The starting design was a 114-residue nanobody (VHH) resting against the strands of its target, the chemotaxis protein CheW from Gluconobacter. All structures and binding changes described here were predicted by computation, not observed in experiments.

Target sequence: MSQILIFSSNNQEYSIDIRCVKEIRNWINSTPVPDSSEFLEGIINIRGSVIPLIDFSKKINASGMKHEKKAIIVVEGNNKIISFSVEDVLEILDFEQENLKDFSNLNLNENCSFFEGIINLENRNIFKIDESLFIKDCIHGD

Starting binder sequence: QVQLVESGGGLVQAEGSLRLSCLVSGDISNAFAWGWYRQAPGKQREFVARITASGTLSYADSVRGRFTISKDNSKKTLYLQMGSLQPEDTAVYYCRLLLSEMYWGQGTQVTVSS

Backbone model:
């Protein structure tokens, strides 16, 4: 039994294990980093620690209009700390493994390298992020 | 430190209306989402309505067009205006607040007679 943090971007719902979440905070401007990846928004300073800020919408290669970001989620895993900006944070729910639908049955391969599956909740489909793969992918730059 | 108290529940006839209130105590200046959930006997708790920090309103399909969520920041109160009530709306209604963690109220019973 574990809990997931549910957030949204580009009219889609995503989730991540709350145990890796160090902080949820209001969006703040970042310092741009020259010659960096498209999905790196910049760096931010959180209580003296300088950490990268990833644009989640760009990281998942979402198309469409720019949306105002309202929150930053700070996560830790693999002895690394990163953050990512999202449009909204929605809720924290209890998660049971049997509710997770593995991508192997869906044969989806675009932007799926760090998603472990989809959680079906009534009329909602929520992508579940593998936090270790996500952090590794963000640090390696693709 | 943060407490949520629901009120306004009761018995109402089908097609009637009811307004639920949720009084919040404590510091909520950094809240990310406000919501209502409900739980009918023998069923899992389900989402009803939510307001996010962006101001986005969301409703479960079963209540869209009949229920309206709102809040009054000065009174620290979240509201759920319920109209066109049906027996299947019978449940315990909970308000919920997302800060750095989730907070729940103790619930208020709504019973809709046929």

Numbering ran sequentially along each chain, not by an antibody scheme. In the binder's CDR1 loop, Phe32 lay against target Ile24, Arg25, Ala71 and Val89. In CDR2, Thr52 and Ser54 hydrogen-bonded to target Asp88. The binder's Arg50 and Arg96 formed salt bridges with target Glu91, which also took a hydrogen bond from framework Tyr37. In CDR3, Leu98 and Met102 together covered the target strand from Val89 to Ile92. Each round mutated the best binder so far, called the parent sequence.

Round 1 changed phenylalanine 32 to tyrosine, adding a hydroxyl to the ring that lay on target Ile24, Arg25, Ala71 and Val89. The variant was predicted to underperform the parent sequence. Tyr32 kept that packing and gained hydrogen bonds to the target backbone from Ile24 to Asn26, but these may not have repaid the cost of taking the hydroxyl out of water.

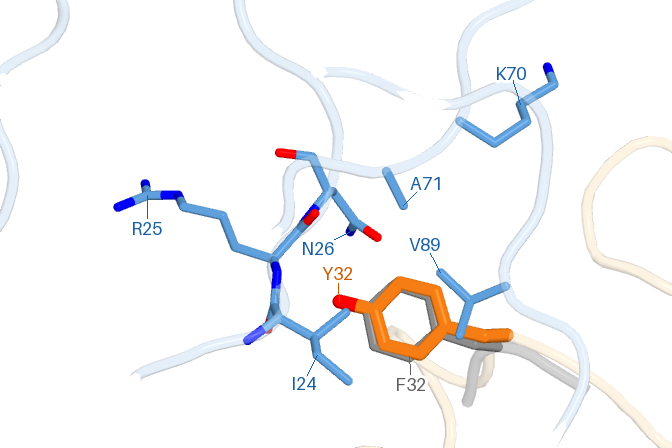
Phenylalanine 32 (old side chain, gray) to tyrosine (new side chain, orange), with target residues in blue, including Ile24, Arg25 and Asn26. Throughout, dashed lines are the polar contacts of just the one model drawn; the discussion ignores those that don't recur across predictions.

Round 2 changed alanine 33, which only grazed target Val89 and Leu90, to tyrosine. After this mutation, the binder was expected to bind far more loosely. No reliable pose emerged, perhaps because a large ring could not fit so close to the target strand.

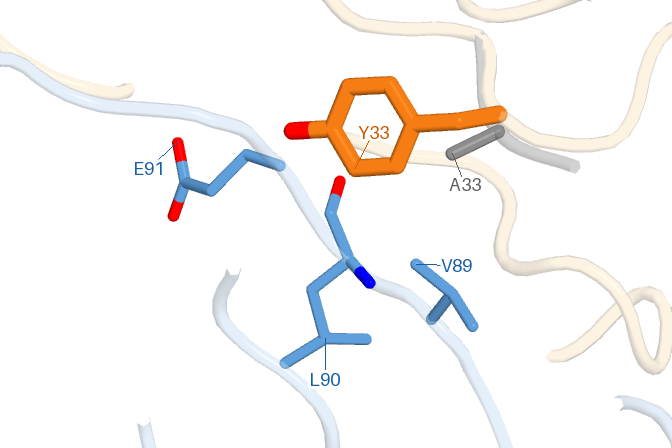
Alanine 33 to tyrosine, overlaid on the parent's pose beside target Val89, Leu90 and Glu91.

Round 3 combined arginine 50 to methionine with serine 100 to tryptophan. Arg50 had lain on target Leu90 and paired with Glu91, close to the like-charged target Arg124, while Ser100 had brushed target Ile92. In the prediction, the pair seemed to hurt binding badly. The binder could not be placed with confidence. Losing the salt bridge was a plausible cause, but so was the bulky tryptophan.

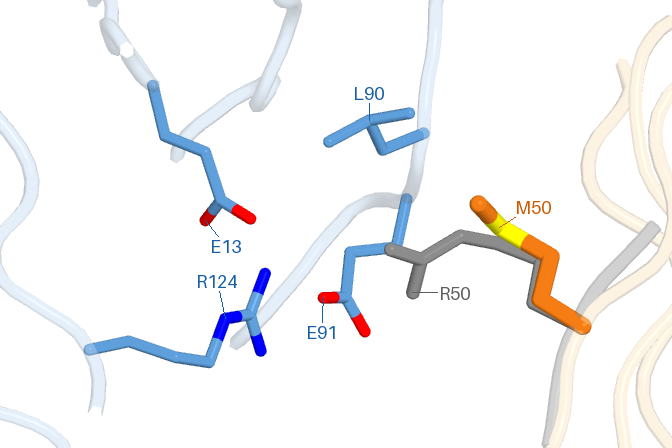
Arginine 50 to methionine, overlaid on the parent's pose beside target Leu90, Glu91 and Arg124.

Round 4 changed alanine 33 to histidine and leucine 98 to threonine. Ala33 had sat near target Val89 and Leu90, and Leu98 had covered Val89 through Ile92. Predicted binding fell far below that of the parent sequence. Without a dependable pose, crowding at 33 and lost hydrophobic surface at 98 remained guesses.

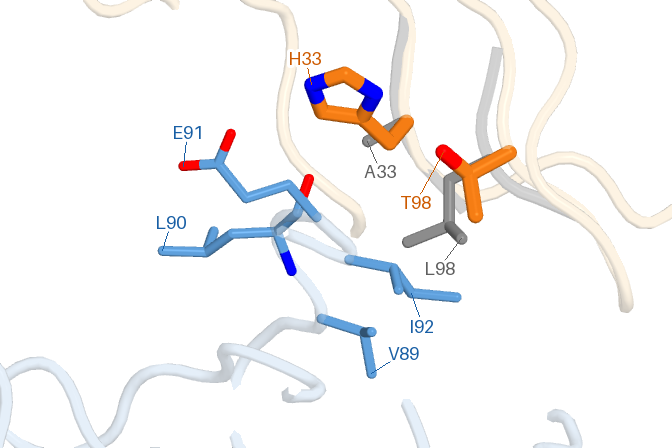
Leucine 98 to threonine and alanine 33 to histidine, overlaid on the parent's pose along target Val89 to Ile92.

Round 5 changed phenylalanine 32 to glutamine and serine 100 to aspartate, replacing the ring on the target's Ile24 and Val89 patch and a residue that just reached target Ile92. Afterward, the binder was expected to bind far more tightly, and it became the parent sequence. Gln32 still touched Ile24 and Val89 and added a hydrogen bond to target Asn26. The binder's Ser29 and Asn30 also gained hydrogen bonds to Asn26, and Asn30 settled against target Arg25. Asp100 made no lasting contact. A better-seated CDR1 was a likely explanation, although neither mutation could be credited alone.

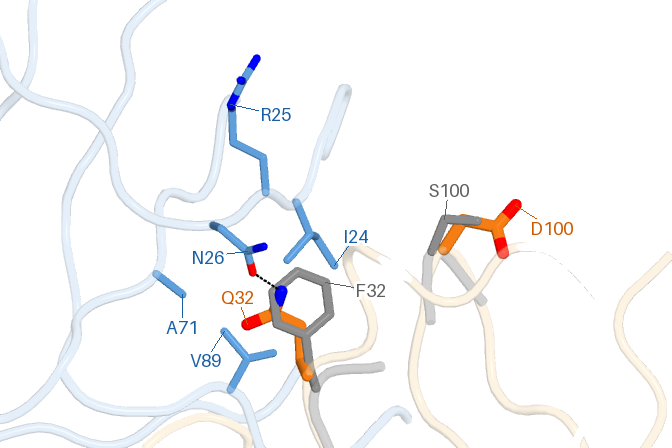
Phenylalanine 32 to glutamine and serine 100 to aspartate, with target Ile24, Arg25, Asn26 and Val89.

Round 6 changed arginine 50 to lysine and serine 54 to arginine. The old residues had supplied a salt bridge to target Glu91 and a hydrogen bond to target Asp88, respectively. The mutations appeared to do severe harm to modelled binding. No trustworthy pose was found. Lysine kept the charge but may have lacked arginine's reach and hydrogen-bond geometry, or Arg54 may have been too large.

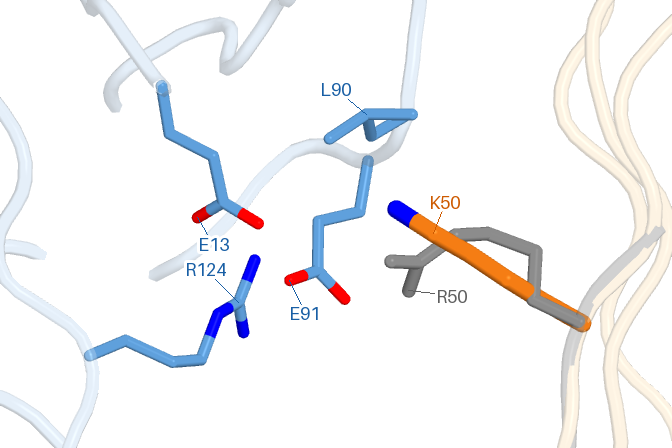
Arginine 50 to lysine, overlaid on the parent's pose beside target Leu90, Glu91 and Arg124.

Round 7 changed aspartate 100, which had no persistent target partner, to isoleucine. This variant was predicted to underperform the parent sequence by a wide margin. Ile100 only skimmed target Ile18, Lys22, Glu23, Ile24 and Ile92, so the contacts did not explain the loss. Aspartate might have helped indirectly, through loop shape or solvation.

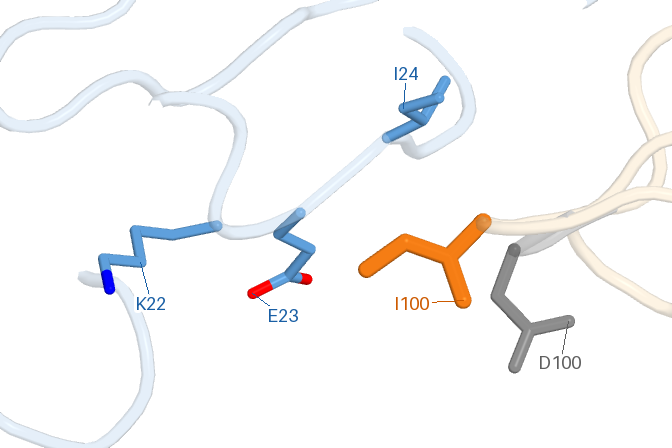
Aspartate 100 to isoleucine, with target Lys22, Glu23 and Ile24.

Round 8 changed glutamine 32 to phenylalanine and glutamate 101 to threonine. Gln32 had contacted target Ile24, Val89 and Asn26, while Glu101 had grazed target Ile92. With these mutations, looser binding was predicted. Thr101 likewise grazed Ile92. Phe32 recovered its original packing, but glutamine's hydrogen bond disappeared, along with the contacts that binder Ser29 and Asn30 had gained in round 5. This suggested that glutamine helped position the loop, although Thr101 could have shared the blame.

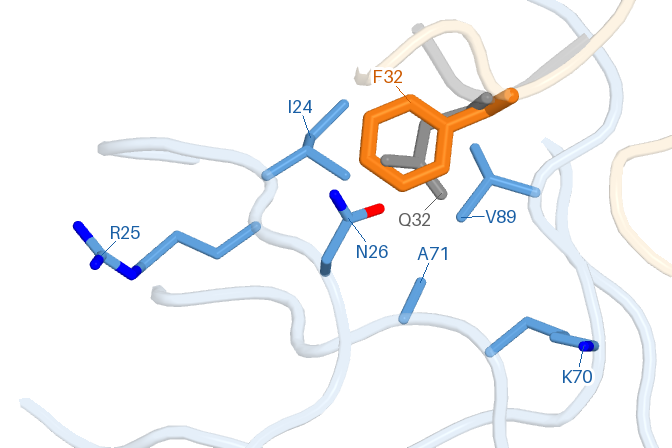
Glutamine 32 to phenylalanine, with target Ile24, Arg25, Asn26, Ala71 and Val89.

Round 9 changed alanine 53, a CDR2 residue in faint contact with target Lys69 and Asp88, to arginine. The mutation seemed to help computed binding and was carried into the parent sequence. Arg53 formed a salt bridge with target Asp88, lay against Lys70, and hydrogen-bonded to the backbone of Lys69 and Glu87. Arginine's long, positive side chain can serve several acceptors at once, which probably outweighed the loss of a hydrogen bond from binder Thr56 to Asp88.

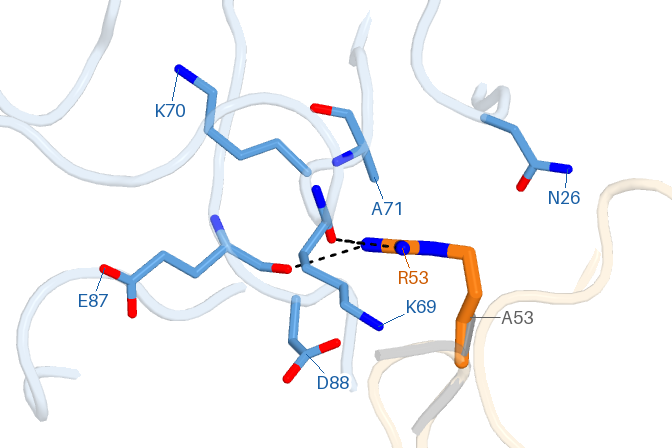
Alanine 53 to arginine, with target Lys69, Lys70, Glu87 and Asp88.

Round 10 changed asparagine 30 to threonine and leucine 99 to histidine. Asn30 had rested on target Arg25 and hydrogen-bonded to Asn26, while Leu99 had scarcely reached target Ile24. The variant trailed the parent sequence in predicted binding. Thr30 only brushed Asn26, and His99 found no stable partner. Binder Arg53 traded its contacts with target Lys70 and Glu87 for Asn26, and binder Thr56 regained target Asp88. The lost amide at 30 was the likelier cause, but it was not tested alone.

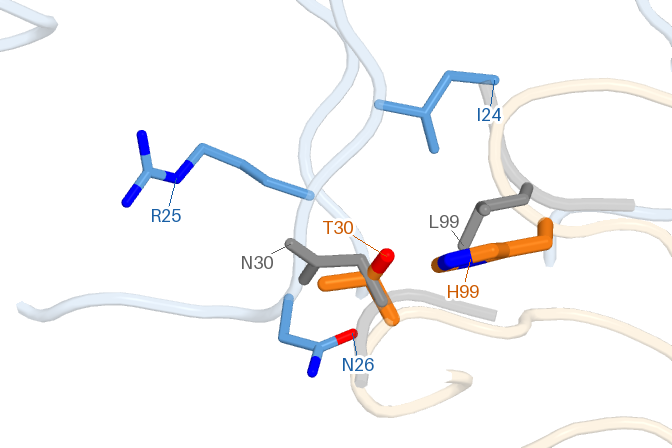
Asparagine 30 to threonine and leucine 99 to histidine, with target Ile24, Arg25 and Asn26.

Round 11 changed serine 29 to glycine and arginine 96 to lysine. Ser29 had used its backbone to hydrogen-bond to target Asn26, and Arg96 by then had no consistent target contact. The binder was expected to bind about as before, and the parent sequence stayed. Gly29 kept the backbone bond, which needed no side chain, plausibly explaining the tolerance. Lys96 hydrogen-bonded to the backbone of target Leu90 with no evident net benefit.

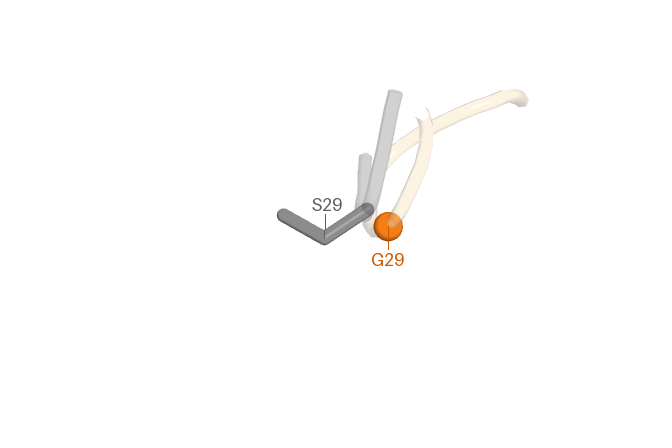
Serine 29 to glycine, with no target residue near enough to draw.

Round 12 changed arginine 50 to leucine and arginine 53 to histidine, replacing the salt-bridge partners of target Glu91 and Asp88. Together they appeared to weaken predicted binding drastically. The pose became uncertain, presumably because neither leucine nor a mostly neutral histidine could complement those acidic residues.

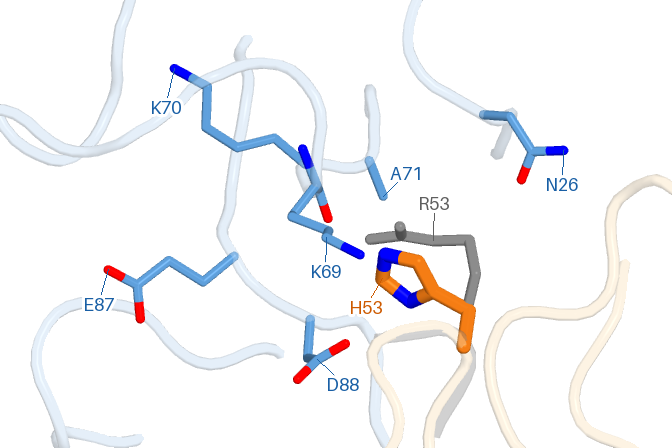
Arginine 53 to histidine, overlaid on the parent's pose beside target Lys69, Lys70, Glu87 and Asp88.

Round 13 changed arginine 53 to tyrosine and leucine 99 to glutamine. Arg53 had engaged target Lys69, Lys70, Glu87 and Asp88, whereas Leu99 had only skirted target Ile24. The variant was computed to bind less well than the parent sequence. Tyr53 leaned on target Asn26 and Lys69, Gln99 stayed marginal, and binder Thr56 again bonded to Asp88. Aromatic packing probably could not replace arginine's salt bridge and backbone hydrogen bonds.

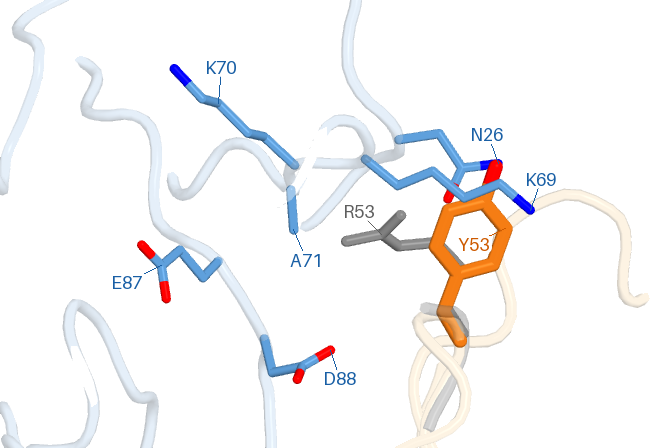
Arginine 53 to tyrosine, with target Asn26, Lys69 and Asp88.

Round 14 changed glutamine 32 to leucine and arginine 53 to alanine, at positions whose target partners included Asn26 and Asp88, respectively. After these mutations, far looser binding was expected. Leu32 kept the packing on target Ile24 and Val89 without the hydrogen bond, and binder Asn30 lost hold of target Arg25 and the Asn26 backbone. Ala53 hardly reached target Lys70 or Asp88, though binder Ser54 now rested on Lys70. Weakening both loops at once probably accounted for the size of the drop.

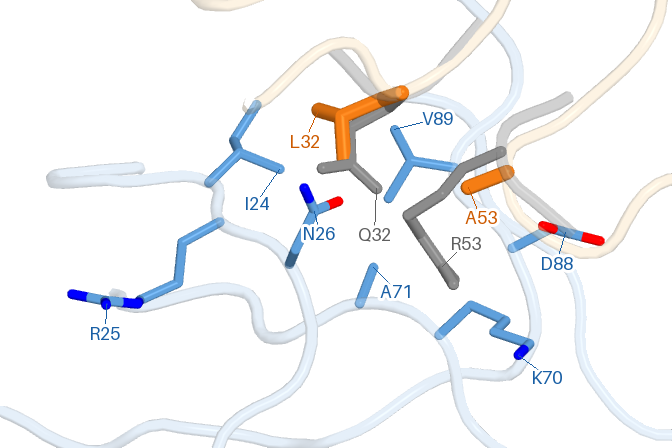
Glutamine 32 to leucine and arginine 53 to alanine, with target Ile24, Asn26, Lys70, Asp88 and Val89.

Round 15 changed threonine 56, then in light contact with target Asp88, to arginine. The mutation seemed to matter little for predicted binding and was not kept. Arg56 hydrogen-bonded to target Asn11, while binder Arg53 lost its bond to the backbone of target Glu87, so gain and loss may have cancelled.

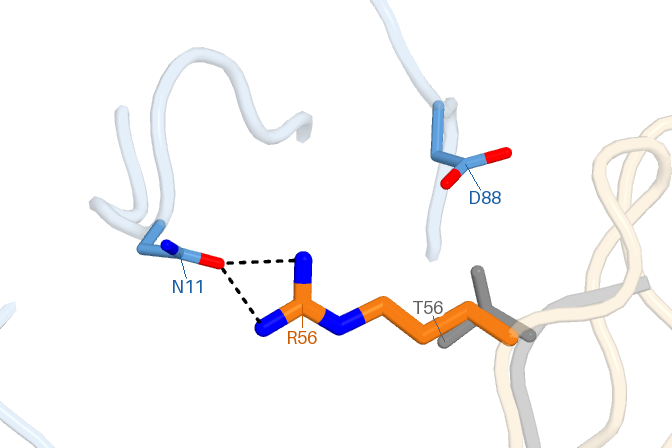
Threonine 56 to arginine, with target Asn11 and Asp88.

Round 16 changed leucine 98, which lay across target Val89 through Ile92, to alanine. The variant fell far short of the parent sequence in modelled binding. Ala98 made only slight contact with Leu90, suggesting that leucine's hydrophobic bulk had been a major part of the interface.

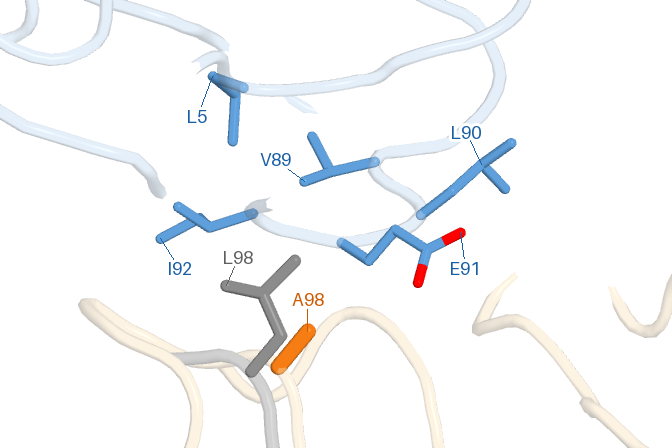
Leucine 98 to alanine, with target Leu5 and Val89 to Ile92.

The best design overall came from round 9 and carried phenylalanine 32 to glutamine, alanine 53 to arginine and serine 100 to aspartate. It was predicted to bind far better than the starting design, with a confidently modelled interface.

Final binder sequence: QVQLVESGGGLVQAEGSLRLSCLVSGDISNAQAWGWYRQAPGKQREFVARITRSGTLSYADSVRGRFTISKDNSKKTLYLQMGSLQPEDTAVYYCRLLLDEMYWGQGTQVTVSS

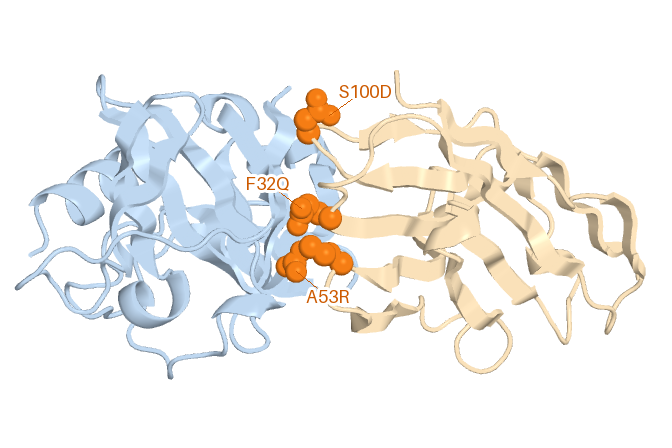
The whole final complex, with the target in pale blue, the binder in pale orange and the side chains that differ from the start as orange spheres.

The predictions favored a binder that matched the alternating acidic and hydrophobic character of target Asp88 to Ile92. This meant arginines at binder positions 50 and 53 for Glu91 and Asp88, and a full-sized hydrophobic side chain at 98. The binder's Tyr37, Thr52 and Met102 added contacts but were never varied. In CDR1, the preferred designs had amides at 30 and 32 that hydrogen-bonded to target Asn26, and in CDR3 they had aspartate at 100 despite its lack of a steady partner. Binder positions 29, 56 and 96 tolerated the mutations tried.

The predictions argued against aromatic or purely hydrophobic residues at 32, bulk at 33, a shortened side chain at 98, large hydrophobic residues at 100, and replacing Arg50 or Arg53. Several of these warnings, including all the evidence on Arg50, rested on paired mutations.